A nanobody against the flagellar chaperone FliS

A tyrosine on one helix of FliS, the flagellar secretion chaperone from Gammaproteobacteria, lay among three hydrophobic side chains of the starting nanobody. Variants of this 126-residue binder were compared in turn with the baseline, the best design up to that point. All structures and binding effects came from calculation rather than experiment. Residues are numbered sequentially along each chain, not by an antibody scheme.

Target sequence: MWSQQAMKAYHQADREAAAESENPHELVSVLFDELIRRMEAFRATMVDVTDEKIEDRSQHYGRAISLLHALQLSLDFEKGGEIANNLFKLYEYSRYQLLNCLQSGELEGLDVSLSSLREIREAWKAMSA

Starting nanobody: DVQLVESGGGLVQAGGSLRVSCAASGRTLSDYAMGWFRQAPGKEREFVAAISWSGGSTYYADSVKGRFTISRDSAKNTVYLQMNSLKPEDTAVYYCAAERNLPGFPPHVDWFYDYWGQGTQVTVSS

Here is the predicted structure of the unmutated complex.
Amino acid sequence: MWSQQAMKAYHQADREAAAESENPHELVSVLFDELIRRMEAFRATMVDVTDEKIEDRSQHYGRAISLLHALQLSLDFEKGGEIANNLFKLYEYSRYQLLNCLQSGELEGLDVSLSSLREIREAWKAMSA
Amino acid sequence: DVQLVESGGGLVQAGGSLRVSCAASGRTLSDYAMGWFRQAPGKEREFVAAISWSGGSTYYADSVKGRFTISRDSAKNTVYLQMNSLKPEDTAVYYCAAERNLPGFPPHVDWFYDYWGQGTQVTVSS
């Protein structure tokens, strides 16, 4: 069950997506989709260093960090147990690798994080079916 | 609660063989992957090999492919790493670890492993 704190944090991170979701499962799906999109956009700004891309870099980074925070706030450790702990570890890994990429330009860890998040997004969507 | 205890480490000549074991206790591991990592003095811990408990899928670091074999014995709740053609650069403390075998949690990244043993020293002399 998603908390009111998680829903409010999501509104701060992306009001347009939150306004379109009417149930908690779809809200989490929206958060995953937007997180991955923002991480991909951030990645692009680290590879293609045009002036337009560089100006957007901090916005994409900041939005990705905010979305990770919202997802962490949504975790139910009592009902989720070890799975919630694993997701927490993945969100912390993702935050670490976003910072590492920002500071060093290294993409490897960010790409591992993106691959993991994509797999979880697909698993999450499959459970709703 | 999973407890992992490694054994079988020791001193071996280059070109030789050694088998290390990891005994698991505390719960059923059917939903887990078991991994071996190693850390040489002054170096970062690195992935060696992993095996899914229920499916038996195996994964190896490029540096050990063809020389090391990971296996399991479900009846004994034990994972083995057979190390052949050992080289001095294989010298390290070898750690056994366990992670949930779930989509999105790759077996080669130590960040995702929940349970760790205390390690066993393997020393390969030239």

That tyrosine, Y93, met V109, W111 and F112 of the binder's CDR3 loop. From the same loop, F105 rested against the target's N86, L90 and I120, and D114 paired with its K89. The binder's R27, Y32 and R100 converged on the target's E82.

The first variant, R27->S in CDR1, came out level with the baseline in the prediction and was not kept. The arginine had formed a salt bridge with the target's E82, whereas serine made no lasting contact. This bridge seemed dispensable, perhaps because R100 offered E82 another positive charge.

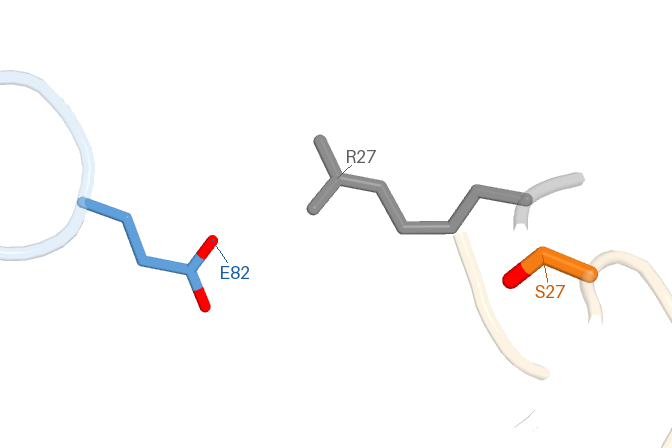
R27->S beside the target's E82, with the old side chain gray, the new one orange and target residues blue. Dashes in these pictures mark polar contacts in a single prediction; the text follows the consensus of the predictions, so the two can differ.

R100->L with Y115->W, both in CDR3, was predicted to bind about as tightly as the baseline, which stood. Leucine still lay against the target's E82 but lost the arginine's salt bridge and its contact with N86. Neither aromatic residue at binder position 115 engaged the target. Here R27 remained available to E82, so the loss of both bridges together went untested.

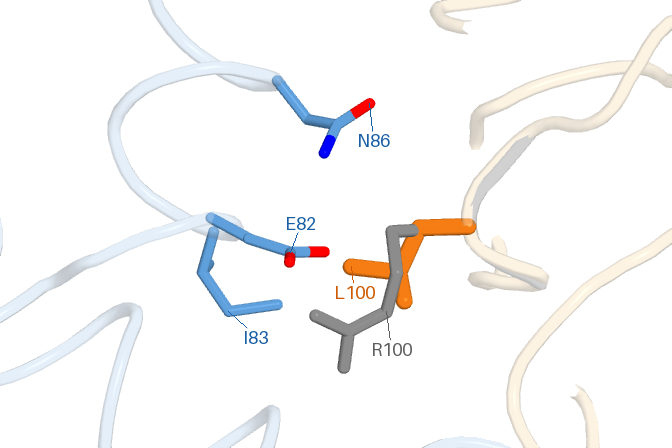
R100->L near the target's E82, I83 and N86, with the old binder overlaid on the new pose.

P106->H with W111->I came out far behind in the prediction, with no reliable placement on the target. The proline had only grazed the target's V112 and S116, but the tryptophan had covered K89, E92, Y93 and Y96 and hydrogen-bonded to the K89 backbone. Isoleucine has neither the broad ring nor its NH donor, a plausible cause, although losing the proline could also have mattered.

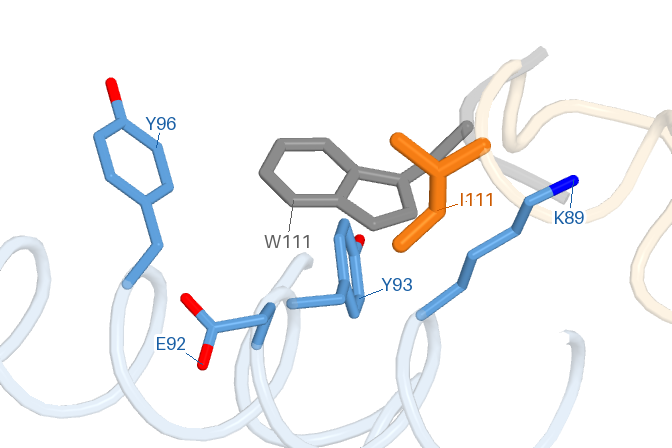
W111->I among the target's K89, E92, Y93 and Y96.

The combination of P103->R, G104->T and P106->Y was predicted to bind far more weakly and gave no dependable complex. The glycine backbone had hydrogen-bonded to the target's S116 and E119, while the two prolines touched the surface lightly. Three larger side chains may have crowded this close approach or reshaped the loop.

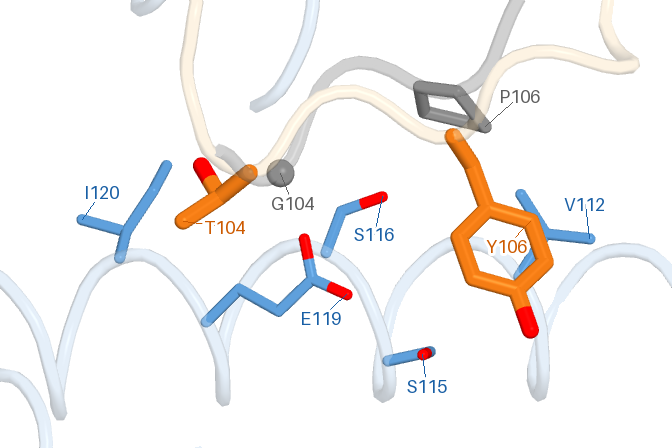
P106->Y and G104->T opposite the target's V112, S115, S116, E119 and I120.

A33->I in CDR1 with G55->S in CDR2 came out ahead in the prediction, and both replacements entered the baseline. Neither position held a steady contact with FliS before or after, so the contacts did not explain the gain.

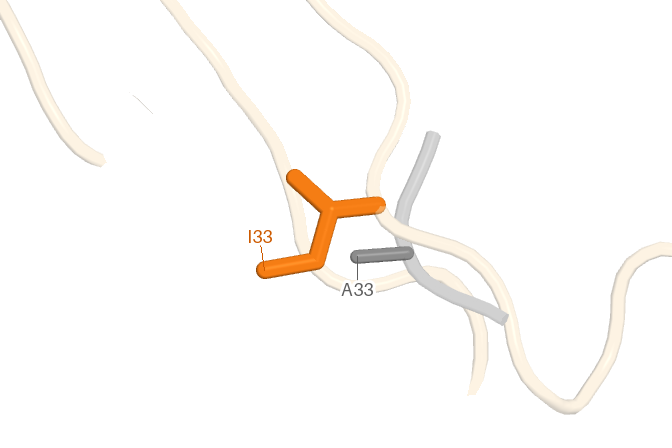
A33->I, with no target residue near enough to draw.

A variant carrying P103->G, P106->G and D114->E fell far behind in the prediction, its position on FliS uncertain. The prolines had made only glancing contacts, but exchanging them for glycines probably loosened the loop. Glutamate kept the charge that had paired D114 with the target's K89, though on a longer side chain. These effects could not be separated.

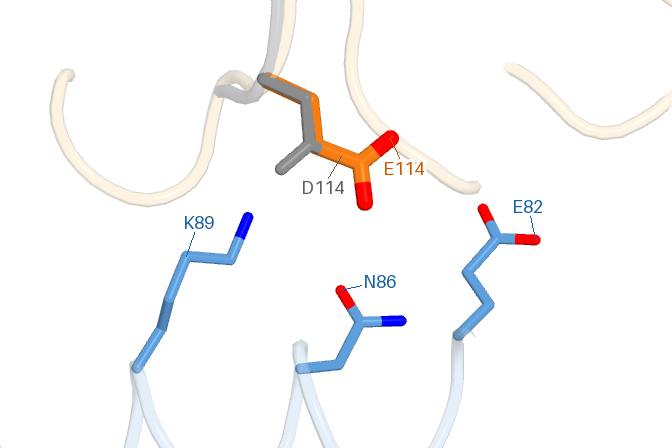
D114->E near the target's E82, N86 and K89, with the variant overlaid on the earlier design's pose.

With P103->K and F112->L, predicted binding was much weaker and no credible pose emerged. The phenylalanine had lain against the target's L90 and Y93, with a backbone hydrogen bond to K89, and leucine may have filled that space poorly. The lysine also displaced a loop-stiffening proline that had brushed the target's E119 and I120.

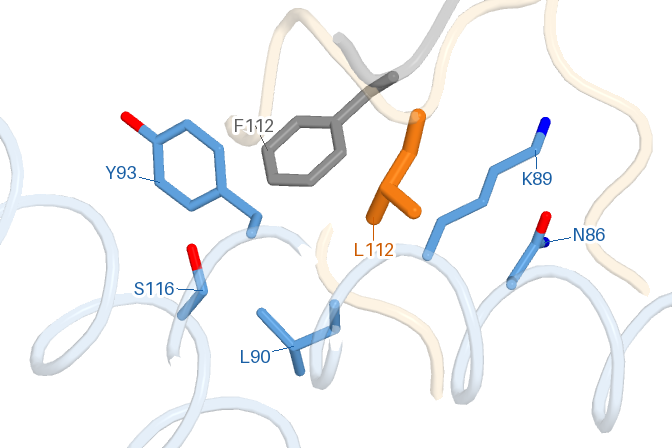
F112->L with the target's N86, K89, L90, Y93 and S116.

Y32->L, V109->I and Y113->D together also came out far behind in the prediction, without a settled binding mode. In this baseline the two binder tyrosines only skimmed the target's E82 and K89, respectively, while V109 pressed against Y93. Extra bulk beside Y93 or lost aromatic support within the binder might have been responsible.

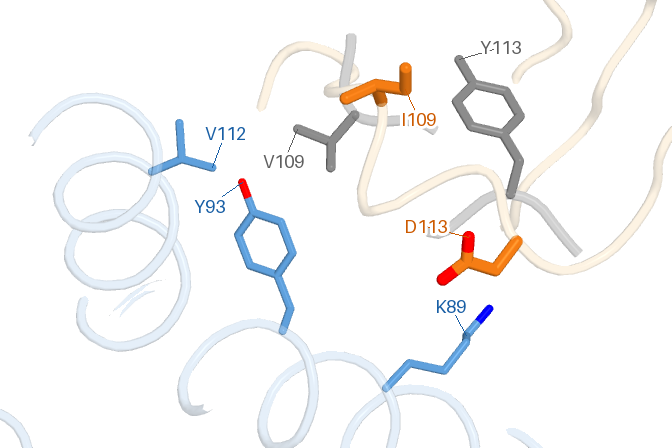
V109->I and Y113->D near the target's K89, Y93 and V112, with the variant superposed on the earlier design's pose.

Exchanging the neighbouring aromatics, W111->F with F112->W, gave far weaker predicted binding and no trustworthy complex. Phenylalanine could not supply the tryptophan's ring NH to the target's K89 backbone, and the larger ring at binder position 112 had to fit against L90 and Y93. Aromatic character alone was apparently insufficient.

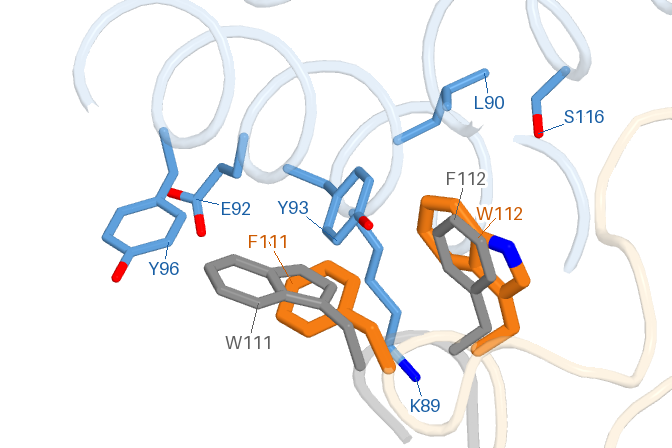
W111->F and F112->W among the target's K89, L90, E92, Y93, Y96 and S116.

S52->R in CDR2, with E99->Q and N101->D in CDR3, was predicted to bind more tightly, and all three were carried forward. None of the old or new residues contacted the target consistently. The rearranged charges may have helped organize the loops, but that remained conjecture.

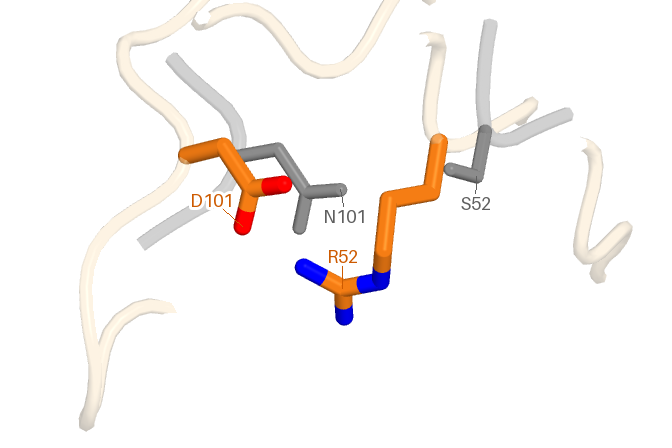
S52->R and N101->D, with no target residue within drawing range.

F112->W on its own came out far behind in the prediction and could not be placed reliably. Phenylalanine had fitted against the target's L90 and Y93, a space that seemed unable to take the larger indole. This replacement alone could therefore have accounted for the result of the earlier aromatic exchange.

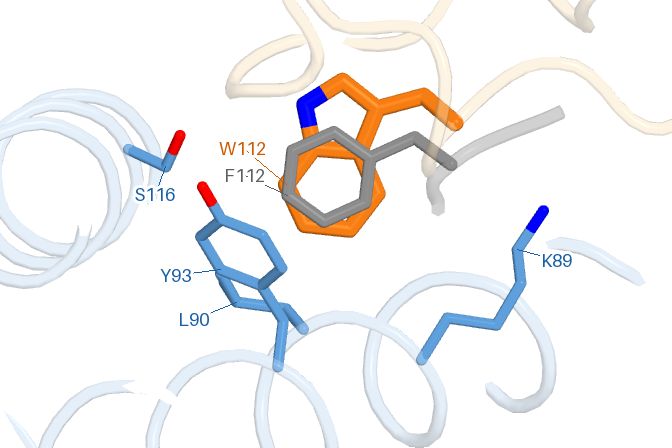
F112->W facing the target's K89, L90, Y93 and S116.

The single replacement G104->N was predicted to bind much more weakly, leaving the pose unresolved. Glycine had brought the binder's backbone within hydrogen-bonding distance of the target's S116 and E119. A side chain here probably obstructed that approach or disfavored a backbone turn open to glycine, which would also fit the earlier threonine variant.

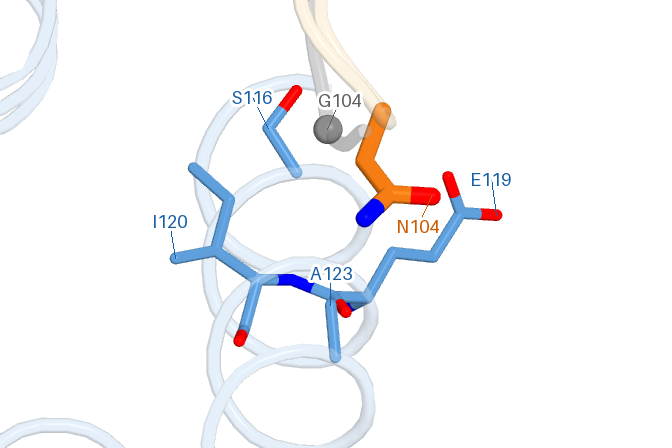
G104->N beside the target's S116, E119, I120 and A123.

F105->Y, F112->W and D114->P in combination finished far behind in the prediction, with no convincing pose. Tyrosine added a hydroxyl to the ring that had met the target's N86, L90 and I120, and proline removed the charge that paired with K89. Since F112->W had been so costly alone, little could be concluded about the other two.

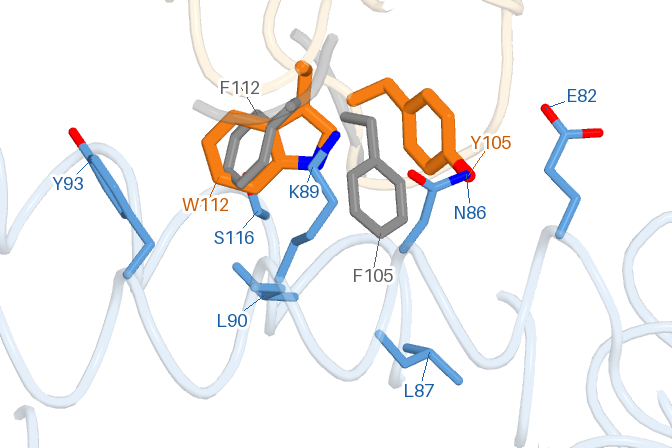
F105->Y and F112->W near the target's E82, N86, L87, K89, L90, Y93 and S116.

F105->S came out far ahead in the prediction and became the baseline. The ring's contacts with the target's N86, L90 and I120 gave way to serine's faint touch on N86 and E119. Elsewhere, the binder's P106 settled against V112 and its F112 against K89, while P103 lost its packing on E119 and W111 its packing on K89. Removing the ring apparently let the loop seat differently, suggesting that a well-contacted residue can still hinder its neighbours.

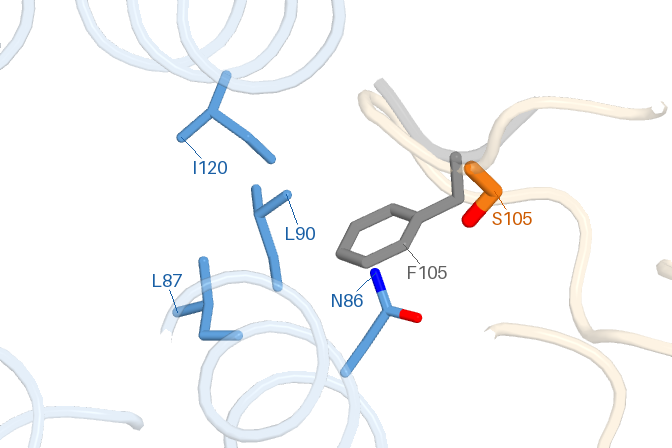
F105->S opposite the target's N86, L87, L90 and I120.

G104->S, S105->D and V109->F together were predicted to bind far more weakly, and no firm pose was found. The variant lost the glycine that bonded to the target's S116 and E119, put a negative charge near E119, and enlarged the side chain against Y93. Any of these could have contributed, although the glycine had already proved sensitive alone.

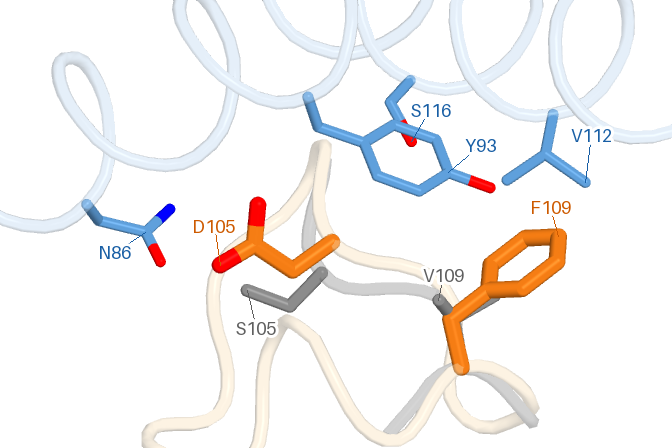
V109->F and S105->D near the target's N86, Y93, V112 and S116, with the variant laid over the earlier design's pose.

The best design thus carried A33->I, S52->R, G55->S, E99->Q, N101->D and F105->S. It was predicted to bind far more tightly than the starting nanobody, with a confidently modelled interface.

Final nanobody: DVQLVESGGGLVQAGGSLRVSCAASGRTLSDYIMGWFRQAPGKEREFVAAIRWSSGSTYYADSVKGRFTISRDSAKNTVYLQMNSLKPEDTAVYYCAAQRDLPGSPPHVDWFYDYWGQGTQVTVSS

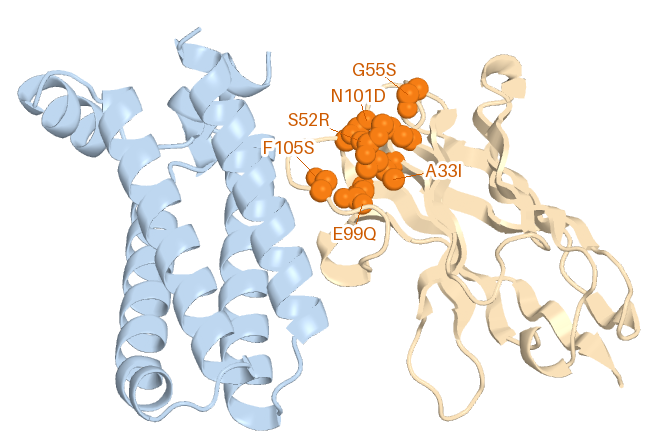
The final complex, with the target pale blue, the binder pale orange and side chains that differ from the start as orange spheres.

On this helical site, the predictions favored a closely fitted CDR3. Binder position 111 held tryptophan across the target's E92, Y93 and Y96, bonded to the K89 backbone, and 112 held phenylalanine against K89, L90 and Y93. Glycine at 104 allowed backbone bonds to S116 and E119, and a small serine at 105 was strongly preferred to phenylalanine. The binder's V109 on Y93, D114 paired with K89, P103 on W2 and A123, and P106 on V112 appeared worth retaining, though they were replaced only in combinations. L102, which met N86, was never varied, and either arginine facing E82 seemed individually expendable. The predictions argued most clearly against asparagine at 104, probably any side chain there, and added bulk at 112.